Leptin and a nanobody: following the binder's replacements one by one

Our target is leptin from Polypteridae, the bichir family, and its sequence is: MKYSVNPLCFCSWVLLSVCHSIPVLDDKVKNDAKLLVQTTIIRIQKHTSELKVSPNIIISGLDVIPASPPLDGLRSVDETLDIFHLILSKLPMNNVDQILADLFNIQVIIKALARSINCELPEPRNTSNLQNFLQNNSMFHITIGNVALDRLQKYLHKLFINFHELGKC
The binder is a nanobody, and its starting sequence is: EVQLVESGGGLVQPGGSLRLSCAASDYISSFSSMGWYRQAPGKGREFVAAIHRNGRTTYADSVKGRFTISRDNSKNTVYLQMNSLRAEDTAVYYCAALRNGRTETLYWGQGTQVTVSS

In silico complex, binder last:
């Protein structure tokens, strides 16, 4: 053992971690994000399984809720999570606060990864069409919420699988 | 078949108040949401307000702070208190109720006229 057990030995391990901070922090950050994504998926699954609603619904305009959003890079991920966060925050649903917090925390990590590669994330976008849809269809909040949670779960699963390849803007 | 009967419409001066009632022929606790839409002449039907089974409410931006939706389960009735009325609030007001289940069914009332005129 070349390290002493004094503070210098522990500081050497800390300094080596700092010296590799970009690659080591990036790997640790990605692993922490994957765990959070998985936890979020499980929380969504518990929420939707308790509803047990079999909607036979035709609501025009459901395409404002992303069905197959792109996973092209950090920008597309941040944009997509922002849209889902808005949807779930505007619906008069119960028990989604932890899912909203999870989405925010995933976005914090996505933004940190974007900063590490000088990726400029989009400014606030025009969400008036989405907000008008949610307001006008608020009576259908159970159905819209279930559609949103199902689509979000599918997207998060895709994000979980592809997270380590998420290196471009 | 569920029937919804609106009442309480009428003529009122700008700045005045009206209270609309919607009596349901079934228990209002059986609906996932109840609410109000309105239709001005030559326009499509627009959302006004909703009250959901969990007690939360939703309002159109144009009526926030002026209109209040409420319900009385014992009377099977939903209310729309309309304060600070404006000419642009002139419309036929329709009660709507949504039942979620194996089939999602939207019920409409026949409408009550609200006219805001000096």
């Amino acid at each position: 053992m070349k390290y002493s057990v004094n503070p210098l030995c522990f500081c050497s391990w800390v300094l080596l971690s700092v010296c590799h901070s970009i690659p080591v922090l990036d790997d640790k950050v990605k692993n922490d994000a994957k765990l959070l994504v998985q936890t979020t998926i499980i929380r969504i699954q518990k929420h939707t399984s308790e509803l047990k609603v079999s909607p036979n619904i035709i609501i025009s305009g459901l395409d404002v809720i992303p069905a197959s959003p792109p996973l092209d890079g950090l920008r597309s991920v941040d944009e997509t999570l922002d849209i889902f966060h808005l949807i779930l925050s505007k619906l008069p649903m119960n028990n989604v606060d932890q899912i909203l917090a999870d989405l925010f925390n995933i976005q914090v990590i996505i933004k940190a990864l974007a900063r590490s590669i000088n990726c400029e994330l989009p400014e606030p976008r025009n969400t008036s069409n989405l907000q008008n849809f949610l307001q006008n269809n608020s009576m259908f909040h159970i159905t819209i919420g279930n559609v949103a949670l199902d689509r979000l779960q599918k997207y998060l699963h895709k994000l979980f699988i592809n997270f380590h390849e998420l290196g471009k803007c | 078949e569920v029937q919804l009967v609106e009442s309480g419409g009428g003529l009122v001066q700008p700045g005045g108040s009206l209270r609309l009632s919607c009596a349901a022929s079934d228990y209002i606790s059986s609906f996932s949401s109840m609410g109000w839409y309105r239709q001005a002449p030559g326009k499509g039907r627009e959302f006004v307000a909703a009250i959901h089974r969990n007690g939360r409410t939703t309002y159109a931006d144009s009526v926030k702070g002026r209109f209040t939706i409420s319900r009385d389960n014992s009377k099977n009735t939903v209310y729309l208190q309309m304060n600070s009325l404006r000419a642009e609030d002139t419309a036929v007001y329709y009660c709507a109720a949504l039942r979620n289940g194996r089939t999602e069914t939207l019920y409409w009332g026949q409408g009550t006229q609200v006219t805001v005129s000096s």
Every structure and every gain, loss or tie I describe is a computed estimate, not a laboratory measurement.

The first variant makes one replacement in the binder, Ala50 to Gly. Residues are numbered sequentially along each chain. Ala50 sits in CDR2, where its small side chain only grazes Ser138 and Met139 of leptin. The variant is predicted to bind far more weakly, so the starting design stays the best design so far. The model no longer settles on a trustworthy placement, which leaves no new contacts to read. Glycine lacks alanine's methyl group and makes the backbone more flexible, and that may be the reason, though so light a contact doesn't explain so large a drop.

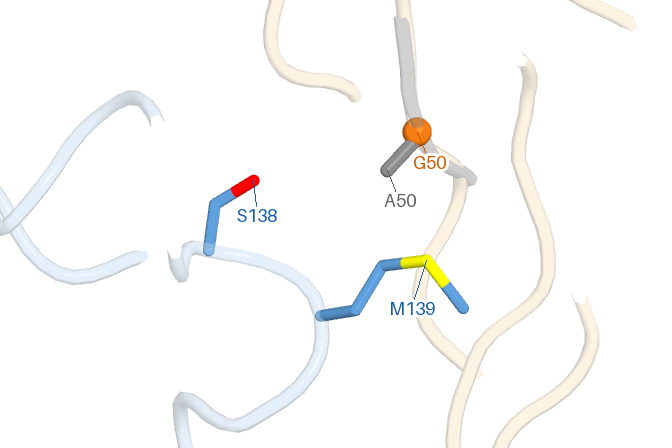
Ala50 to Gly laid onto the earlier design's pose, with the old side chain gray, the new residue orange, and leptin's Ser138 and Met139 blue. Throughout, dashed lines are the polar contacts of just the one model drawn; a bond that most other predictions lack is treated as absent in the text.

The next variant carries three replacements: Gly35 to His in CDR1, Tyr59 to Lys in CDR2, and Leu106 to Tyr in CDR3. In the best design so far, Gly35 lies at the edge of leptin's Met139, Tyr59 skims Gln135, and Leu106 lightly meets Met139 and Phe140. Together the replacements are predicted to diminish binding severely, and the best design is unchanged. Again no reliable placement emerges. One plausible factor is His35, which puts a bulky side chain where there was none, but the three changes can't be told apart.

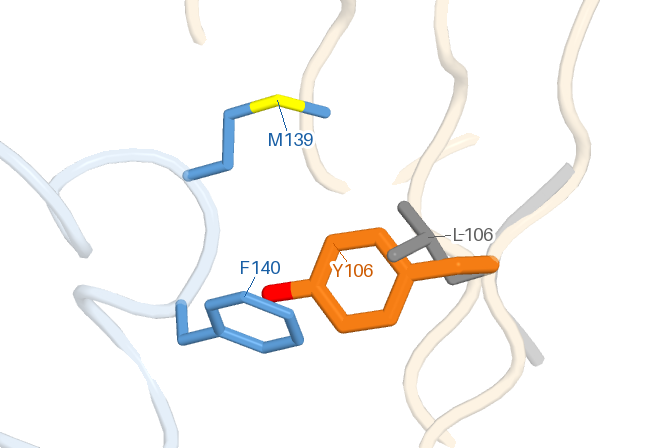
Leu106 to Tyr laid onto the earlier design's pose, near leptin's Met139 and Phe140.

Now three replacements within CDR3: Ala97 to Leu, Asn100 to Tyr, and Gly101 to Val. Before the change, Ala97 has a slight contact with Met139 of leptin, Asn100 a slight one with Ile142 and Thr143, and Gly101 just reaches Ser54. This variant is predicted to bind far more weakly and is set aside. The model offers no dependable pose. Three larger side chains arriving in one loop may be more than it can absorb together, but nothing here shows which one matters.

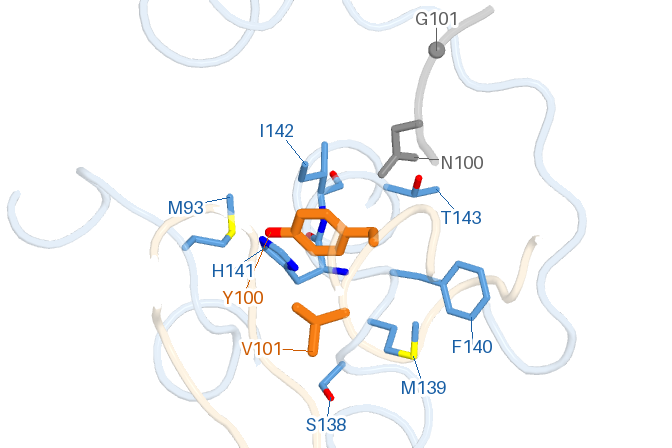
Asn100 to Tyr and Gly101 to Val laid onto the earlier design's pose, with leptin's Met93 and the stretch from Ser138 to Thr143.

The following variant combines Ser33 to Asn in CDR1 with Arg56 to Asn and Tyr59 to Phe in CDR2. Ser33 rests on leptin's Met139, and its side chain hydrogen-bonds to that residue's backbone. Arg56 lies against Pro92 and hydrogen-bonds to the backbone of Met93. Tyr59 makes only marginal contact with Gln135. Binding is predicted to fall steeply, and the starting design still leads. With no confident placement, the new contacts are unknown. Asn56 is shorter than arginine and has no positive charge, which may cost the contact with this loop, but the other two changes could share the blame.

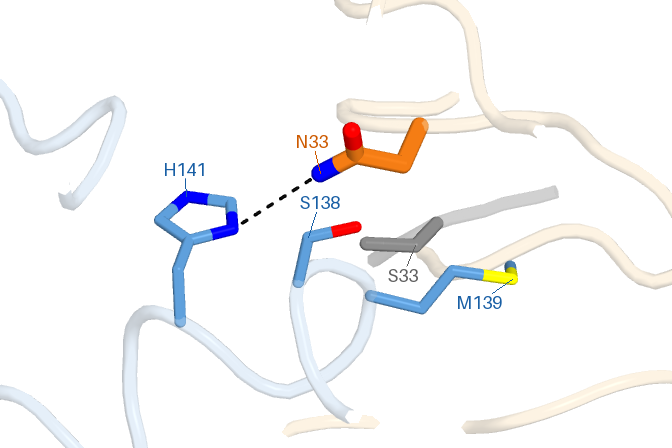
Ser33 to Asn, with leptin's Ser138, Met139 and His141.

Next come Ser32 to His in CDR1, Thr58 to Ile in CDR2, and Gly101 to Glu in CDR3. Ser32 is on the fringe of Met139, His141 and Ile142 of leptin; Thr58 sits against Ser138; Gly101 is just within reach of Ser54. The prediction is a large loss of binding, so nothing is carried forward. The pose is once more too uncertain to interpret. Isoleucine at 58 gives up threonine's hydroxyl beside a polar serine, a possible contributor, but the trio hides each residue's share.

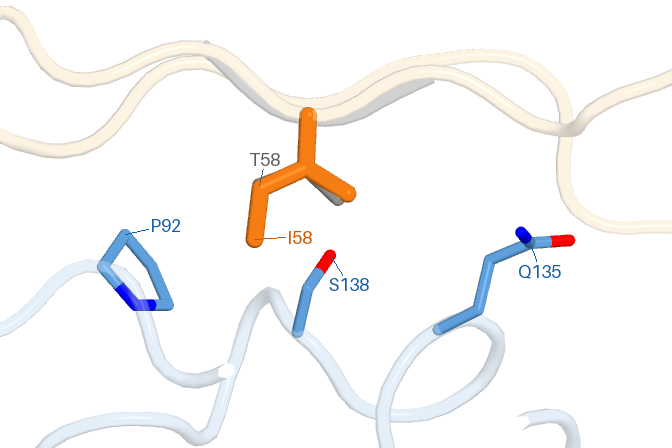
Thr58 to Ile laid onto the earlier design's pose, with leptin's Pro92, Gln135 and Ser138.

Here is a single replacement in CDR3, Arg102 to Gly. The long, positively charged Arg102 has no steady contact with leptin. This variant is predicted to bind far more tightly, and it becomes the best design so far. Gly102 now forms a hydrogen bond, backbone to backbone, with leptin's Ser54. Elsewhere, the side chain of Arg56 gains a hydrogen bond to the backbone of Leu91. The likely reason is size: without a bulky side chain at 102, the two backbones can come close.

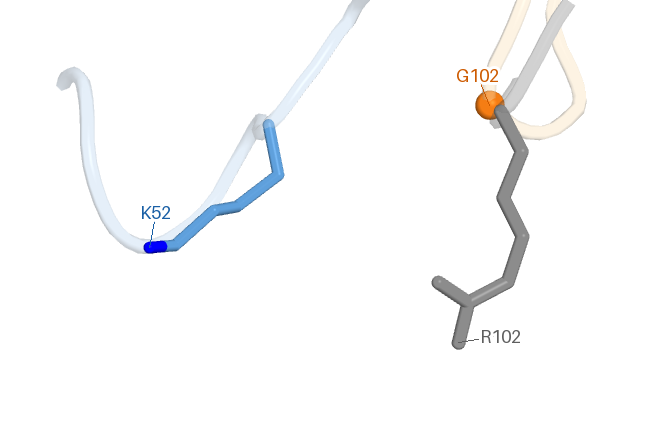
Arg102 to Gly, with the old binder laid onto the new pose beside leptin's Lys52.

On that new background, three more CDR3 replacements arrive: Asn100 to Phe, Gly101 to Asn, and Leu106 to Met. Asn100 sits against leptin's Ile142, Gly101 has no steady partner, and Leu106 touches Ile57 and Phe140. The set is predicted to boost binding, and all three replacements are kept. Phe100 now covers both Val53 and Ile142, Asn101 still lacks a steady contact, and Met106 lies against Met139 and Phe140. An aromatic ring suits a hydrophobic pair like Val53 and Ile142 better than a polar asparagine does, so Phe100 may well help, though the gain belongs to the set.

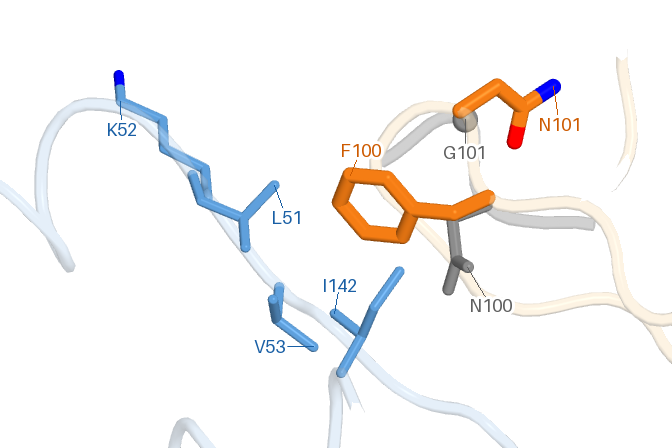
Asn100 to Phe and Gly101 to Asn, with leptin's Leu51, Lys52, Val53 and Ile142.

CDR1 is next, with Ser32 to Gln, Ser33 to Asn, and Met34 to Leu. In the best design so far, Ser32 is only glancingly in touch with His141 and Ile142 of leptin. Ser33 rests on Met139 and hydrogen-bonds to His141, while Met34 just meets Met139. Binding is predicted to drop heavily, so the previous design holds its place. The model can't place this binder with confidence. Gln32 and Asn33 are both larger than the serines they replace, and crowding is one possible cause, but the changes aren't separated.

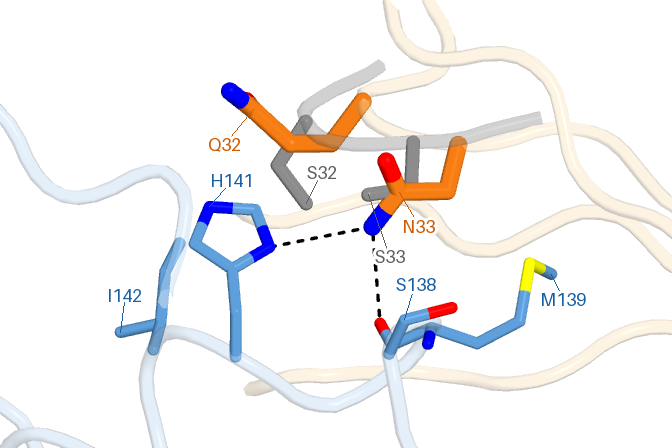
Ser33 to Asn and Ser32 to Gln, with leptin's Ser138, Met139, His141 and Ile142.

Now one replacement in CDR2, Arg56 to Lys. Arg56 lies on leptin's Pro92, and its side chain hydrogen-bonds to the backbone of Ser89, Lys90 and Leu91. Predicted binding is essentially unchanged, and the best design stays as it was. Lys56 keeps the contact with Pro92 but loses those hydrogen bonds, and Ser33 loses its bond to His141. Lysine preserves the positive charge and much of the length, which may be enough here.

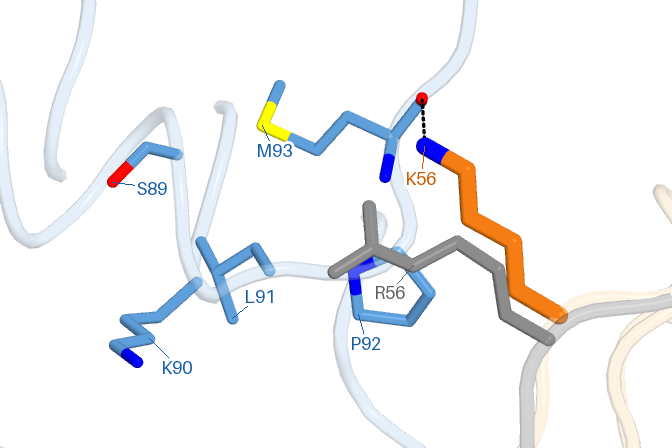
Arg56 to Lys, with leptin's loop from Ser89 to Met93.

Another single replacement follows, Ser32 to Thr in CDR1. Ser32 has only a faint contact with leptin's His141 and Ile142. The computed binding is level with the best design, which isn't replaced. Thr32 now rests more firmly on Ile142. Threonine's extra methyl group plausibly supplies that contact, but it is a small addition and the prediction doesn't reward it.

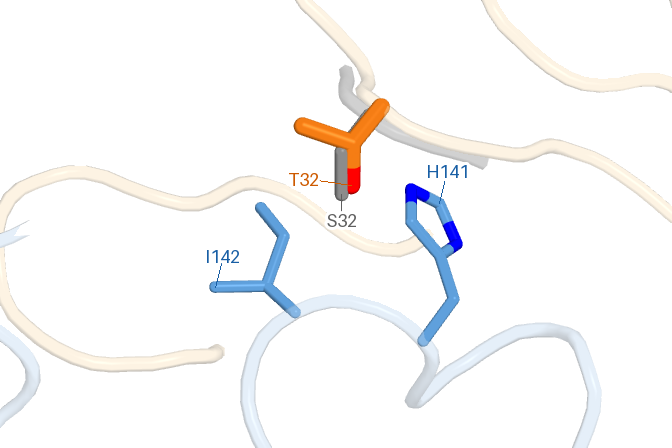
Ser32 to Thr, with leptin's His141 and Ile142.

The next variant joins Ser32 to Thr and Met34 to Thr, both in CDR1, with Arg56 to Lys in CDR2. The old residues are as before: Ser32 at the fringe of His141 and Ile142, Met34 lightly against Met139, and Arg56 on Pro92 with its hydrogen bonds to the backbone of Ser89, Lys90 and Leu91. The combination is predicted to bind about equally well, so it isn't adopted. Thr32 settles on Ile142, Thr34 keeps its faint contact, and Lys56 stays on Pro92 with a hydrogen bond to the backbone of Met93. The main contacts survive, which fits the tie.

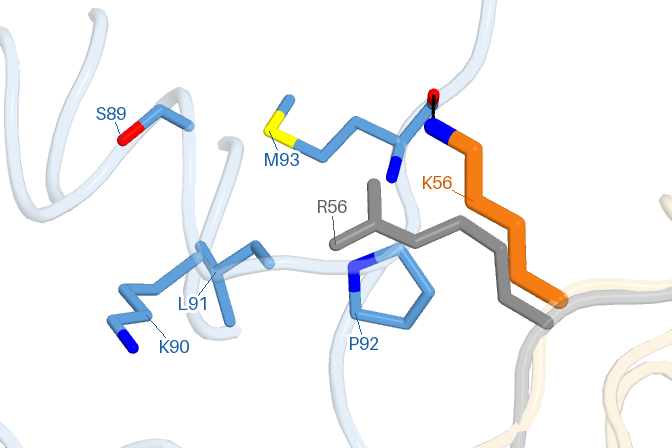
Arg56 to Lys in the combined variant, with leptin's residues Ser89 to Met93.

Met34 to Thr is now tried alone. Met34, in CDR1, has little more than a passing contact with leptin's Met139. No meaningful change in binding is predicted, and the best design remains. Thr34 has the same slight contact. A side chain that contributes so little at the interface can probably change without much consequence.

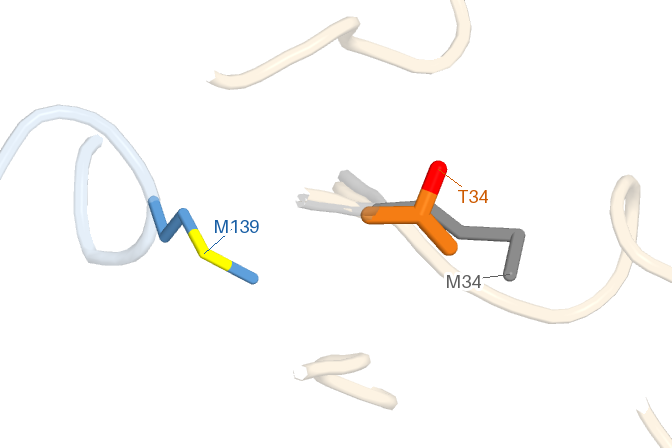
Met34 to Thr, with leptin's Met139.

In CDR2, this variant replaces Asn54 to Phe. The side chain of Asn54 hydrogen-bonds to the backbone of leptin's Pro92 and also bonds to Asn94. The variant is predicted to bind more weakly, a clear loss though not a collapse, and it goes no further. Phe54 rests against Asn94 but makes neither hydrogen bond. Phenylalanine's side chain can't form such bonds, so it likely suits this polar spot poorly.

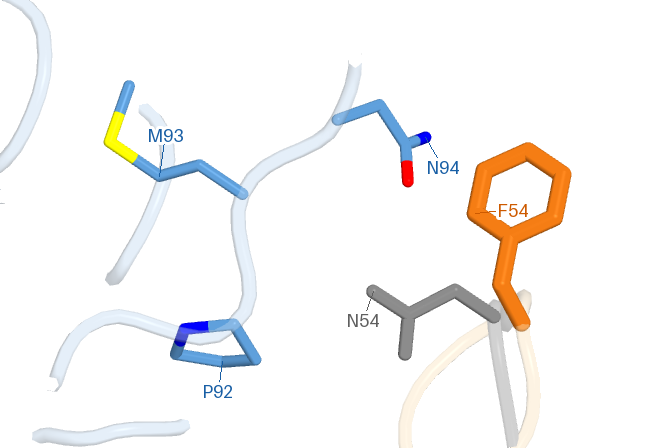
Asn54 to Phe, with leptin's Pro92, Met93 and Asn94.

Three replacements come next: Ser32 to Phe in CDR1, and Ala96 to Asp and Ala97 to Ser in CDR3. Ser32 borders His141 and Ile142 of leptin, Ala96 sits squarely against Met139, and Ala97 is a lighter neighbour of the same methionine. The variant is predicted to bind far more weakly, leaving the best design in place. No trustworthy pose remains. Asp96 would set a negative charge against the hydrophobic Met139, a likely problem, but Phe32 and Ser97 came with it.

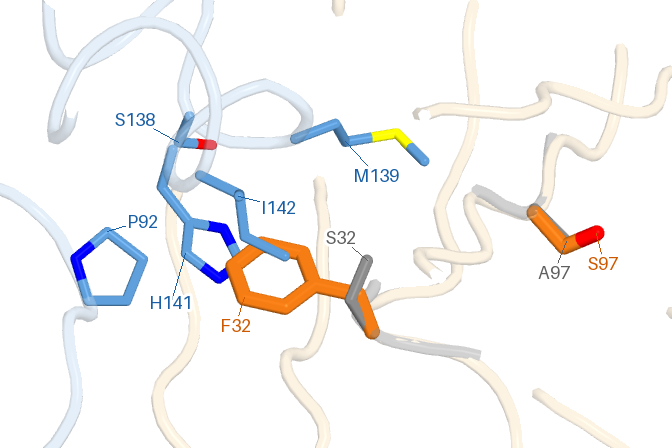
Ser32 to Phe and Ala97 to Ser laid onto the earlier design's pose, with leptin's Pro92, Ser138, Met139, His141 and Ile142.

This variant has Ser32 to Asp in CDR1, Thr58 to Val in CDR2, and Ala97 to Met in CDR3. Ser32 and Ala97 have only their slight contacts, with His141 and Ile142 and with Met139 respectively, while Thr58 sits on leptin's Gln135 and Ser138. Together they are predicted to diminish binding by a plain margin, and they are dropped. The replaced positions keep much the same contacts. Elsewhere, Glu104 gains contacts with Ile142 and Thr143, but Asn54 loses its hydrogen bonds to Pro92 and Asn94, and Arg56 loses one to Leu91. Those lost polar contacts may outweigh the gains, though no single replacement can be held responsible.

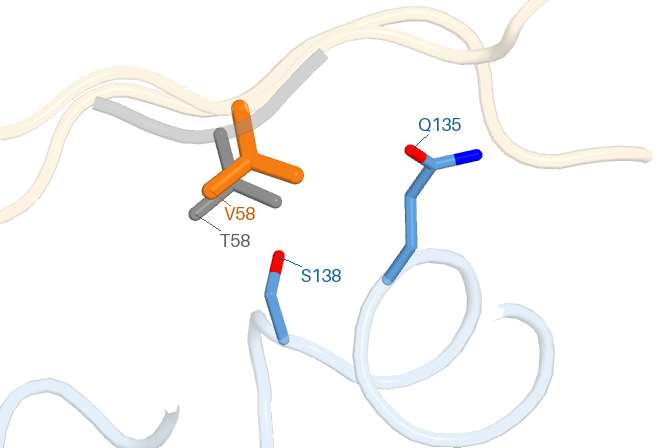
Thr58 to Val, with leptin's Gln135 and Ser138.

Ser32 to Thr and Arg56 to Lys now return, joined by Leu98 to Val in CDR3. Ser32 is at the margin of His141 and Ile142, Arg56 holds Pro92 and the backbone of Ser89, Lys90 and Leu91, and Leu98 lies on leptin's Met139 and Phe140. This variant is predicted to bind more tightly, and it becomes the best design so far. Thr32 rests on Ile142, Lys56 on Pro92, and the smaller Val98 on Met139 alone. Glu104 gains hydrogen bonds to the backbone of Ile142 and Thr143, while Ser33 loses its bond to His141 and the backbone of Tyr59 loses one to Gln135. The new Glu104 bonds may explain the gain. Thr32 and Lys56 were each neutral alone, but Val98 hasn't been tested by itself, so the credit stays shared.

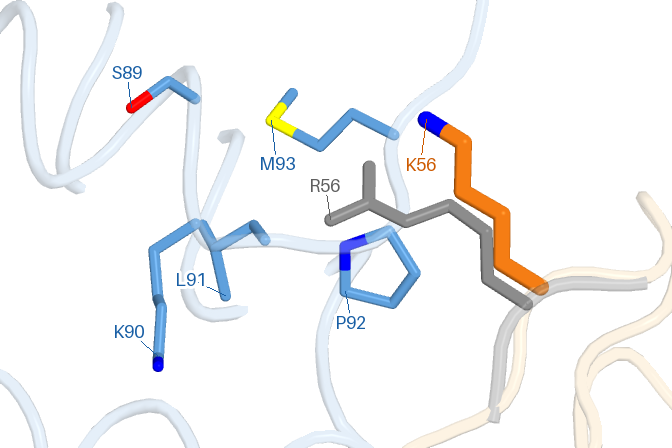
Arg56 to Lys in this variant, with leptin's Ser89, Lys90, Leu91, Pro92 and Met93.

Next, Ser33 to Ile in CDR1 is combined with Thr103 to Arg and Glu104 to Gln in CDR3. Ser33 rests on leptin's Met139, and Thr103 has a slight contact with Ser54. Glu104 lies against Phe140 and Ile142, and its side chain hydrogen-bonds to Thr143 and to the backbone of Ile142 and Thr143. The trio is predicted to cut binding drastically, so the best design stands. The pose can't be read with confidence. Gln104 loses glutamate's negative charge, which may weaken those hydrogen bonds, but the other two changes are just as much under suspicion.

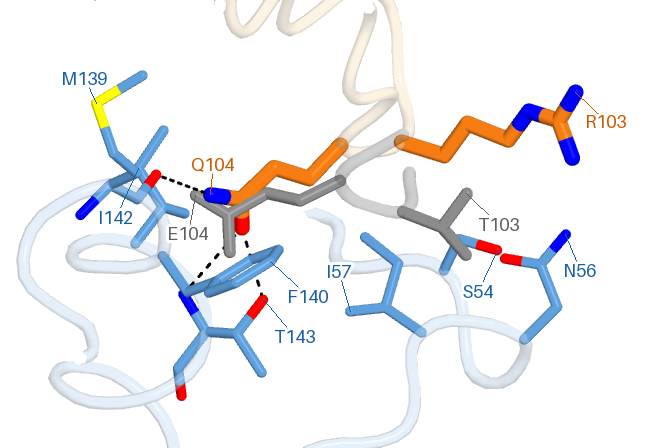
Glu104 to Gln and Thr103 to Arg, with leptin's Ser54, Asn56, Ile57, Met139, Phe140, Ile142 and Thr143.

That leaves the variant with Thr32, Lys56 and Val98 as the overall best, predicted to bind far more tightly than the starting design. It also carries Phe100, Asn101, Gly102 and Met106, and its full sequence is: EVQLVESGGGLVQPGGSLRLSCAASDYISSFTSMGWYRQAPGKGREFVAAIHRNGKTTYADSVKGRFTISRDNSKNTVYLQMNSLRAEDTAVYYCAAVRFNGTETMYWGQGTQVTVSS

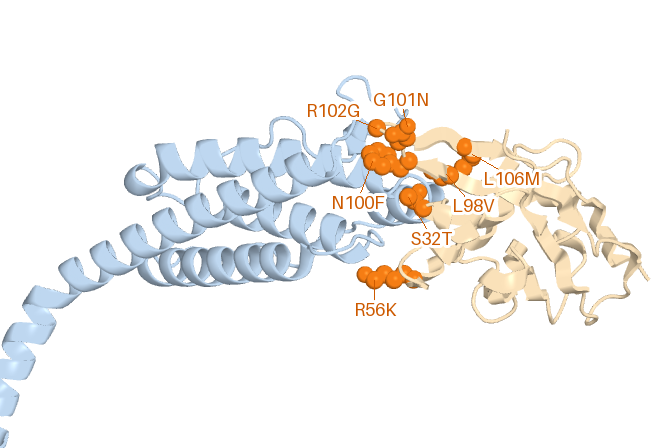
The whole final complex, with leptin pale blue, the binder pale orange, and the side chains that differ from the start shown as orange spheres.

So what does this target want from a binder? The predictions favor a snug, mostly hydrophobic surface around leptin's Met139, built from Ser33, Tyr37, Ala50, Ala96, Val98 and Met106. Ala50 should stay, since glycine alone is costly. Ser33 looks worth keeping too: asparagine and isoleucine there appear only in variants with large predicted losses, though always in company. Avoid a charge at 96, with the same caution.

At 102, choose glycine over arginine; that replacement was tested alone, and it brings the backbone bond to Ser54. At 100, phenylalanine suits Val53 and Ile142, although its gain was shared with Asn101 and Met106. Keep Asn54 for its polar contacts with Pro92 and Asn94, and don't trade it for phenylalanine. Keep a long, positive side chain at 56, where arginine and lysine are predicted to do equally well. Keep Glu104 for Ile142 and Thr143, remembering that glutamine was never isolated.

Some positions are forgiving: serine or threonine at 32, and methionine or threonine at 34. One loose end is Lys64, which sits near leptin's Lys90 with the same charge. It is untested, and so is the binding itself until someone measures it.